Designing a minibinder against a Legionella acid phosphatase

This site on an acid phosphatase from Legionella poses a problem of mixed chemistry. A few exposed nonpolar side chains lie among arginines, lysines and neutral polar groups, so a binder that covers the greasy surface must also accommodate the charges beside it.

Target sequence: MTLSAQRILLSFLLIFNLSNLFAEPQNLGLLKDELVQYHNDGQYEKEFNEVIRQAECYIQKRAAQNRQMQNRKKLALVLDIDETSLSNYANLEKHDFAVSTAAFRKSVFKARATAIPGMLHLYNLAQKNNITVFFVTGRRTSERQPTELNLHRAGYNHWGALFLKPNDYKESSVIPFKSGTRRAIEAKGYTIVATIGDQYSDLKGGFAEKGFKLPNPYYFLP

Starting binder, 64 residues: LEESKDALIEFLEMMLKMSNSFFTEEAYEEFVEMIEEAEDEEELKEAFDIFMDFLKEIEEERRR

The two are predicted to dock like this:
Amino acid sequence: MTLSAQRILLSFLLIFNLSNLFAEPQNLGLLKDELVQYHNDGQYEKEFNEVIRQAECYIQKRAAQNRQMQNRKKLALVLDIDETSLSNYANLEKHDFAVSTAAFRKSVFKARATAIPGMLHLYNLAQKNNITVFFVTGRRTSERQPTELNLHRAGYNHWGALFLKPNDYKESSVIPFKSGTRRAIEAKGYTIVATIGDQYSDLKGGFAEKGFKLPNPYYFLP
Amino acid sequence: LEESKDALIEFLEMMLKMSNSFFTEEAYEEFVEMIEEAEDEEELKEAFDIFMDFLKEIEEERRR
């Protein structure tokens, strides 16, 4: 390829990329209206509960299979907290879906997030089937006390352990923390039948038989 | 505003020393940060109200 051809090709690639950068994204205000409708029209709850139904079906099947085994496994379920076990929707709507770090900290210490009913049902089903529940959250270790308070208030009264993200965590993604914690749980002799969360980063990195992704169009965490 | 912040942090520290079994040093540090980030008296009052409610609820849970 000649130098002139390389310059022409590079110029074309640059122009093409700039053209894509200038395309108008979807209107943020209209998207926020859709988020409110998604919640208020019952579609969020419907989609959430369909995932819950699938997860409940799987953990019941696995528990039944385990009861038939000669060498039974210690079964575990890994749950995220925010938008998985507890709802932050009231706080998200109040802040027009732009909750600052400072505002979120305040909500954590208020400890008044409500249980998501579908998850509370799945949690109780896991307990009934002798599946140990572990909470693994991107909330920071310094937030342990209000987090435990909120879980108890919401009706989550018993768990194997609560694992919070270290305050000095430096990775851009929670995947190393989330998957590393699942690995540590397995190293203690548990079989993690499912990991359930609202972000794909709650599911990626292995160390669970199955991942279940709950809907969350309100925010993204890598 | 700064005198009010200093007074409130001093109160929180006193409560930590007296109520160590009620809330942790890590929780205290988060409340101090919340107080320092307050930009006006209204935000400072909010931080104080959150702290007092938190302390009350932790004390009630401990008694259970």

The binder lays its second and third helices across the target's Phe109, Pro146 and Leu149, while the loop before its second helix meets the target's Gln145. All structures and outcomes here are computed, with each effect judged from a modelled interface and none measured. Each trial alters the baseline, the best design up to that point. Swapped residues belong to the binder, and the partners they touch belong to the target.

Trial 1. Phe54Arg/Glu57Gln changes two residues on the binder's third helix. Phe54 rests against the target's Phe109, Gln145 and Pro146, while Glu57 forms salt bridges with Arg112 and Arg153 and touches Leu149. The pair is predicted to destabilize the complex greatly and is dropped. No reliable binding arrangement emerges. Putting a positive charge on a largely nonpolar patch near target arginines is a plausible cause, though the swaps are not tested separately.

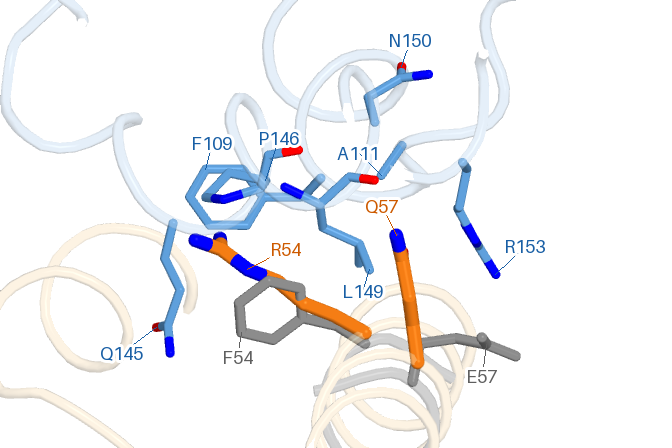
Phe54Arg/Glu57Gln laid onto the baseline's pose near the target's Phe109, Pro146 and Arg153, with old side chains gray, new ones orange and target residues blue. Dashes in these pictures mark polar contacts in a single prediction; some don't hold up in repeat predictions, and the text doesn't count them.

Trial 2. Met34Phe replaces a second-helix methionine that lies against the target's Arg105, Lys106 and Phe109. Predicted affinity is higher, and this becomes the baseline. Phe34 keeps the same three partners, while the binder's Phe54 trades contact with Phe109 for Leu149. A broad, rigid ring probably fits Phe109 and the hydrocarbon stems of the two basic residues better than a flexible chain does.

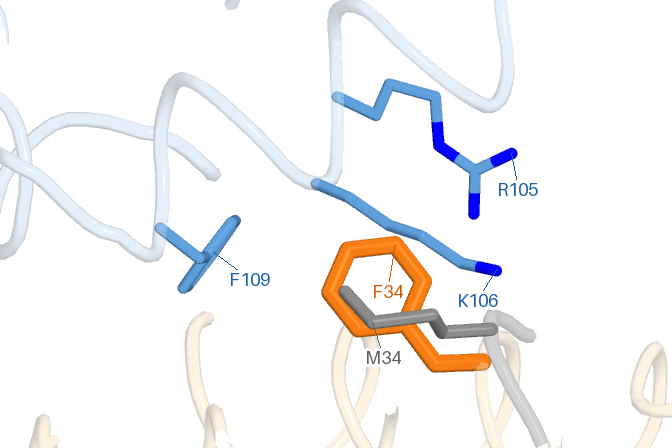
Met34Phe beside the target's Arg105, Lys106 and Phe109.

Trial 3. Phe23Leu/Ala27Ser alters the loop and the nearby end of the second helix. Phe23 only grazes the target's Gln145, and Ala27 brushes Phe109, Ser142 and Gln145. The variant scores above the baseline and replaces it. Leu23 remains peripheral, but Ser27 hydrogen-bonds to Gln145. The binder's Thr24 also settles against Gln145, and its Phe54 regains Phe109. The new hydrogen bond is an attractive explanation, although either swap could contribute.

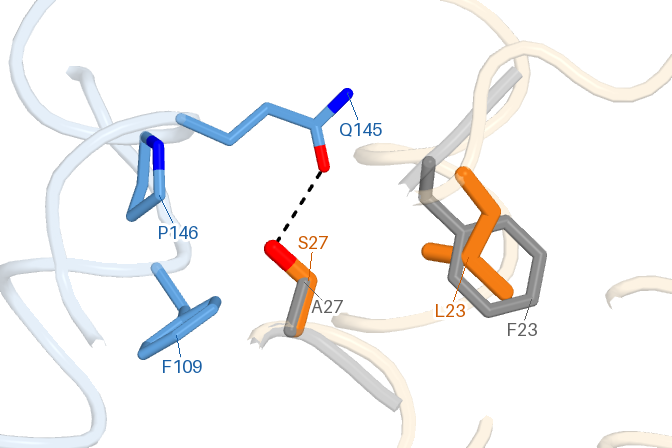
Phe23Leu/Ala27Ser with the target's Phe109, Gln145 and Pro146.

Trial 4. Glu26Arg/Ile50Arg puts an arginine on each contacting helix. Glu26 touches the target's Ser142, and Ile50 nestles against Lys106, Phe109 and Lys110. Predicted affinity is far lower, so the baseline stands. The binder's placement becomes too uncertain to assign contacts. Removing an acid and adding two positive charges probably suits this basic surface poorly, especially with one of them beside two lysines.

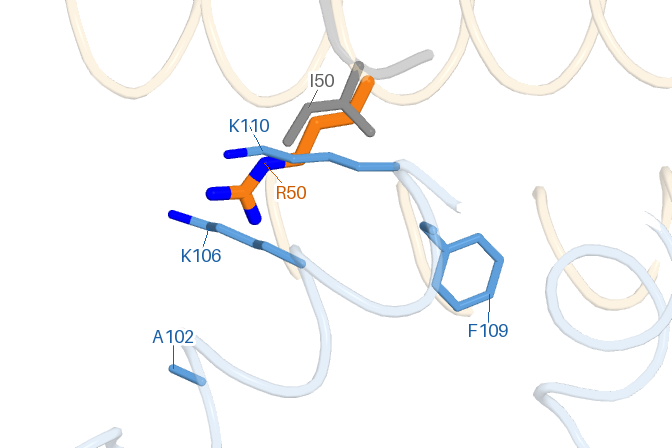
Ile50Arg laid onto the baseline's pose among the target's Lys106, Phe109 and Lys110.

Trial 5. Phe54Trp/Glu57Pro changes the ring covering the target's Phe109, Gln145, Pro146 and Leu149, along with the acid paired with Arg112 and Arg153. It scores below the baseline and is set aside. Trp54 retains all four partners and adds a hydrogen bond to the Phe109 backbone, but Pro57 makes no lasting contact. The binder's Asp53 picks up Arg153, while its Ile58 loses Gln145 and its Glu61 loses Leu149 and a hydrogen bond to His152. Proline lacks the backbone NH a helix needs, so it may disturb this stretch, though the larger ring could share the blame.

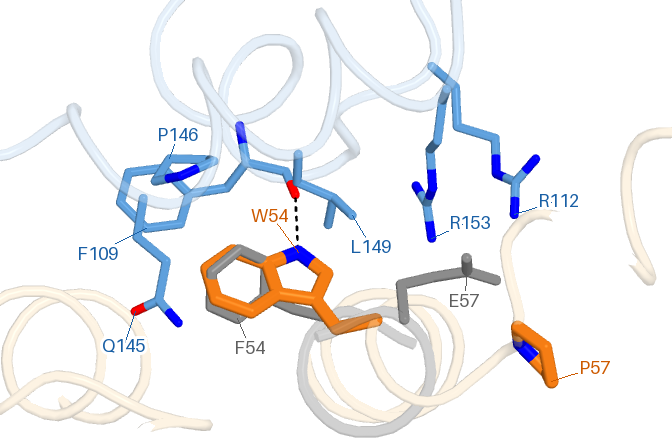
Phe54Trp/Glu57Pro with the target's Phe109, Arg112, Leu149 and Arg153.

Trial 6. Phe34Leu puts a branched aliphatic side chain in place of the ring touching the target's Arg105, Lys106 and Phe109. The swap is predicted to destabilize the complex sharply, and Phe34 stays. Leu34 still meets Arg105 and Lys106 but loses Phe109. Methionine and phenylalanine both span that distance, which suggests that this position needs reach as well as nonpolar character.

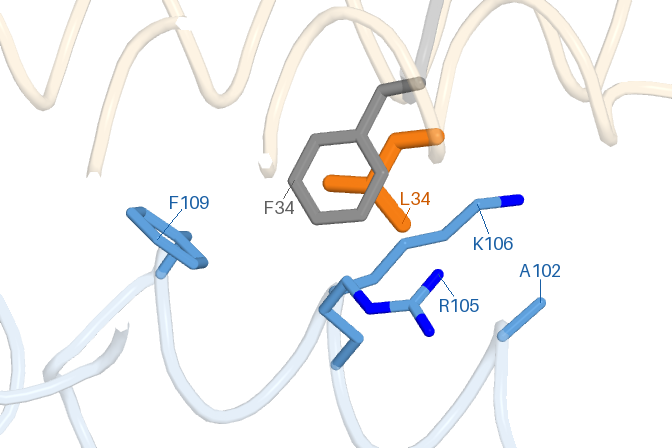
Phe34Leu beside the target's Arg105, Lys106 and Phe109.

Trial 7. Ile50Tyr introduces a phenolic ring where isoleucine contacts the target's Lys106, Phe109 and Lys110. The design scores far below the baseline, and Ile50 is kept. The model finds no convincing way to dock it. Tyrosine is longer and carries a hydroxyl, so it may not fit a space that suits a compact hydrocarbon.

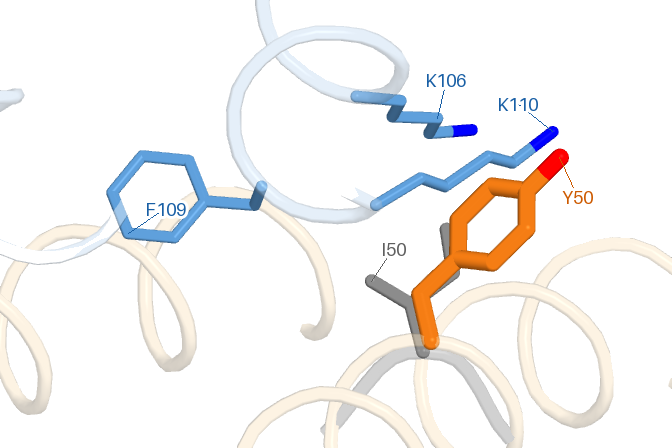
Ile50Tyr laid onto the baseline's pose near the target's Lys106, Phe109 and Lys110.

Trial 8. Glu26Asn/Phe54Trp shortens and neutralizes the residue touching the target's Ser142, and enlarges the ring over Phe109, Gln145, Pro146 and Leu149. Predicted affinity is much lower, and neither swap is retained. The binder has no well-defined position. Trp54 still allows docking in trial 5, so suspicion falls on the loss of Glu26 or on the combination, but neither swap is isolated.

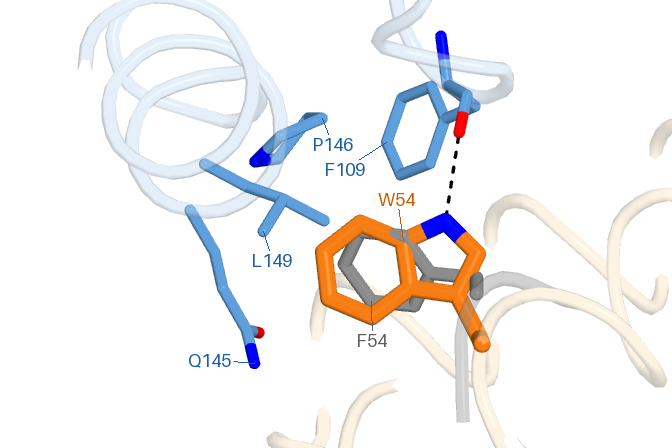
Phe54Trp with the target's Phe109, Gln145, Pro146 and Leu149.

Trial 9. Glu46Asn substitutes a neutral amide for a third-helix acid that forms salt bridges with the target's Lys106 and Lys110. This is predicted to destabilize the complex severely, leaving the baseline unchanged. No trustworthy docked structure results. Asparagine is both uncharged and shorter, so it probably cannot hold the lysines as glutamate does.

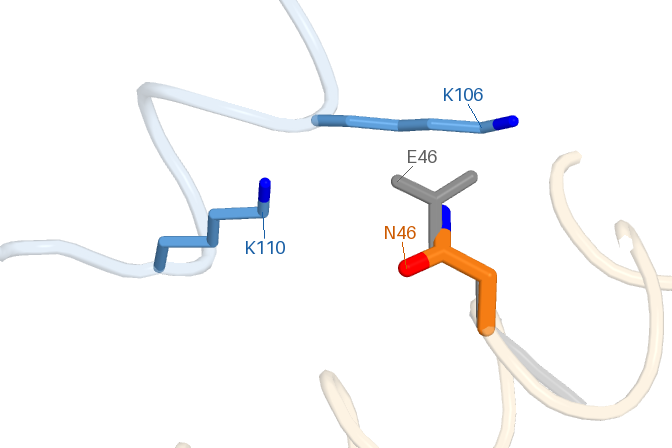
Glu46Asn laid onto the baseline's pose beside the target's Lys106 and Lys110.

Trial 10. Ile50Gln/Ile58Trp replaces two third-helix isoleucines, the first touching the target's Lys106, Phe109 and Lys110 and the second touching Gln145. The pair scores well below the baseline and is discarded. Its binding mode is unresolved. A polar amide may cover Phe109 poorly and tryptophan may crowd Gln145, but their effects cannot be separated.

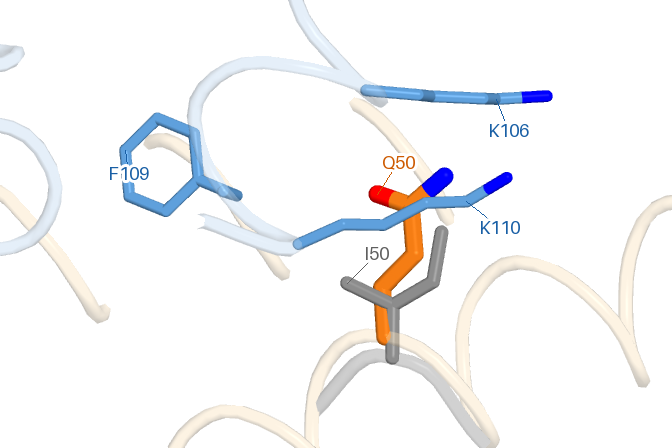
Ile50Gln laid onto the baseline's pose among the target's Lys106, Phe109 and Lys110.

Trial 11. Glu46Ser places a small hydroxyl side chain where glutamate pairs with the target's Lys106 and Lys110. Predicted affinity is far lower, and Glu46 remains. The model cannot place the binder with any certainty. Together with trial 9, this suggests that polarity alone is insufficient here. Charge, length and helix-forming tendency could all matter, since both replacements reduce all three.

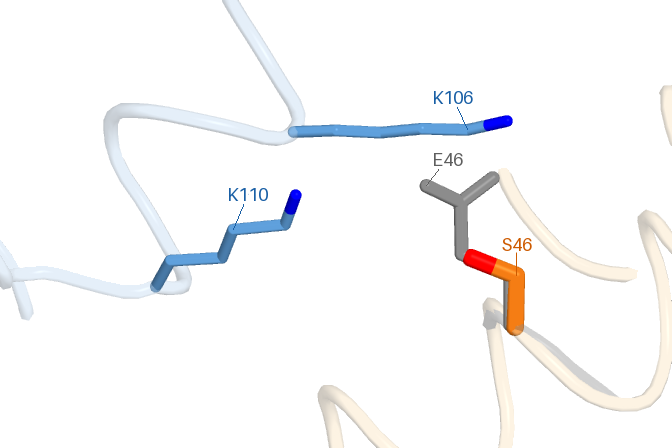
Glu46Ser laid onto the baseline's pose beside the target's Lys106 and Lys110.

Trial 12. Ser27Trp/Glu33Asp enlarges the residue hydrogen-bonded to the target's Gln145 and shortens an acid paired with Arg105. The variant falls far below the baseline's score and is not kept. Trp27 leans against Phe109 and Gln145, but the hydrogen bonds to Gln145 from binder positions 22, 24 and 27 disappear. Asp33 only skims Arg105. The bulky ring probably displaces the loop, and the lost salt bridge may add to the cost.

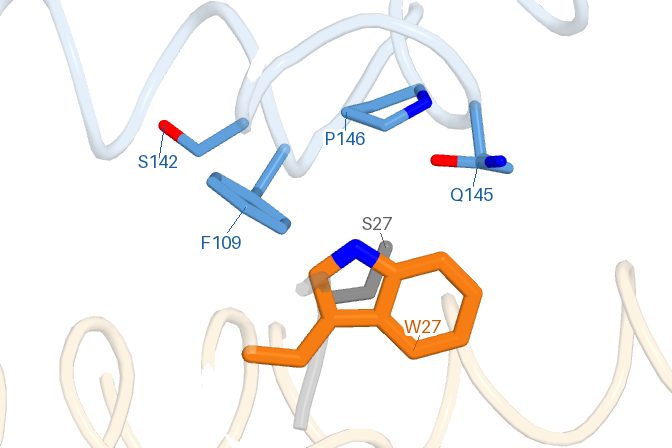
Ser27Trp with the target's Phe109, Ser142, Gln145 and Pro146.

Trial 13. Ala47Val/Glu57Gln changes an alanine with no persistent target contact and the glutamate that pairs with the target's Arg112 and Arg153 and touches Leu149. The swaps are predicted to stabilize the complex, giving a new baseline. Val47 just brushes Lys106. Gln57 lies against both arginines and hydrogen-bonds to Arg153 and the Lys110 backbone, while the binder's Glu43 and Glu60 gain salt bridges to Lys106 and Arg153, respectively. An amide can donate to a backbone carbonyl as a carboxylate cannot, which may help, although Val47 could also contribute. Gln57's acceptance here points to Arg54 as the likelier problem in trial 1.

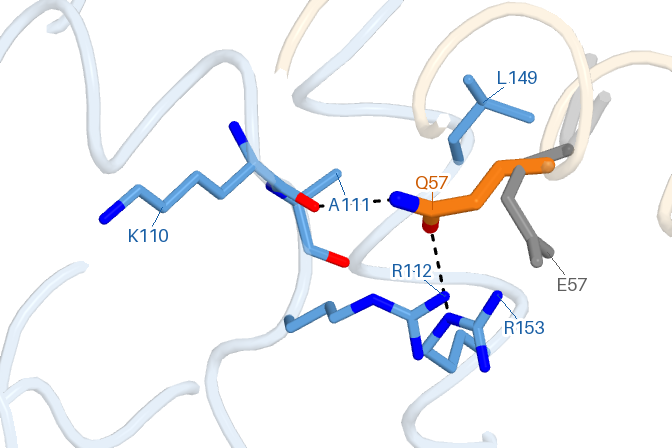
Glu57Gln with the target's Lys110, Arg112, Leu149 and Arg153.

Trial 14. Ile58Leu shifts the branch point of a side chain resting against the target's Gln145. Predicted affinity is essentially unchanged, and the baseline keeps Ile58. Leu58 makes the same contact, though the binder's Glu61 loses its hydrogen bond to His152. The position seems to accept either isomer, and that bond appears to carry little weight.

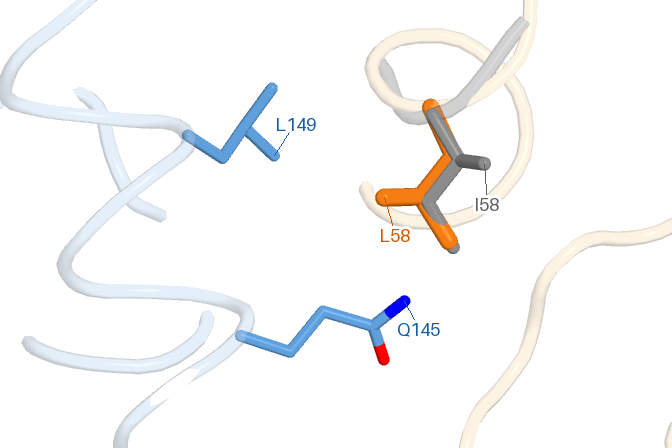
Ile58Leu near the target's Gln145 and Leu149.

Trial 15. Glu30Leu replaces a second-helix acid that forms salt bridges with the target's Arg105 and Arg140, touches Phe109 and hydrogen-bonds to Ser142. The design scores far below the baseline, so Glu30 is retained. Leu30 still touches Phe109 and Ser142 but makes neither the salt bridges nor the hydrogen bond. The binder's Ser27 gains contact with Phe109, and its Glu61 loses the His152 bond. Leaving two arginines without this acidic partner is the likeliest cost.

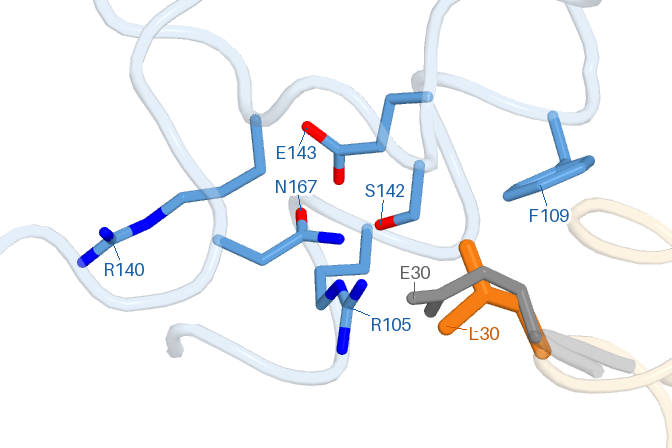
Glu30Leu with the target's Arg105, Phe109, Arg140 and Ser142.

The best design overall comes from trial 13 and carries Phe23Leu/Ala27Ser/Met34Phe/Ala47Val/Glu57Gln. It scores far above the starting binder, and its interface is predicted with confidence.

Final sequence: LEESKDALIEFLEMMLKMSNSFLTEESYEEFVEFIEEAEDEEELKEVFDIFMDFLKQIEEERRR

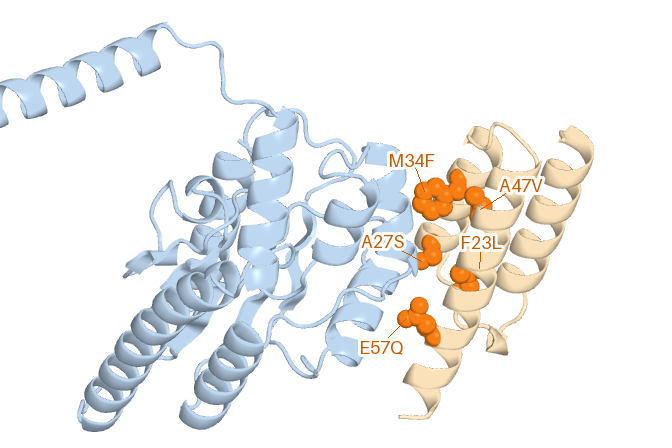
The whole final complex, with the target pale blue, the binder pale orange and side chains that differ from the start shown as orange spheres.

The predictions favor a nonpolar center built around the target's Phe109, with an aromatic ring at binder position 34, compact isoleucine at 50 and phenylalanine at 54, alongside Phe31. Position 58 takes isoleucine or leucine. Around that center, they favor glutamate at binder position 30 for the target's Arg105 and Arg140, and at 46 for its Lys106, with further acids along the basic rim.

Favored with less certainty, because they arrive in paired swaps, are two neutral hydrogen-bonding residues: serine at 27, which joins the binder's loop in engaging the target's Gln145, and glutamine at 57, which reaches the target's Lys110 backbone and Arg153. The predictions argue directly against neutral replacements at 30 or 46, leucine at 34 and tyrosine at 50. Paired trials also caution against added arginines facing this surface, bulk at 27 and proline within the third helix.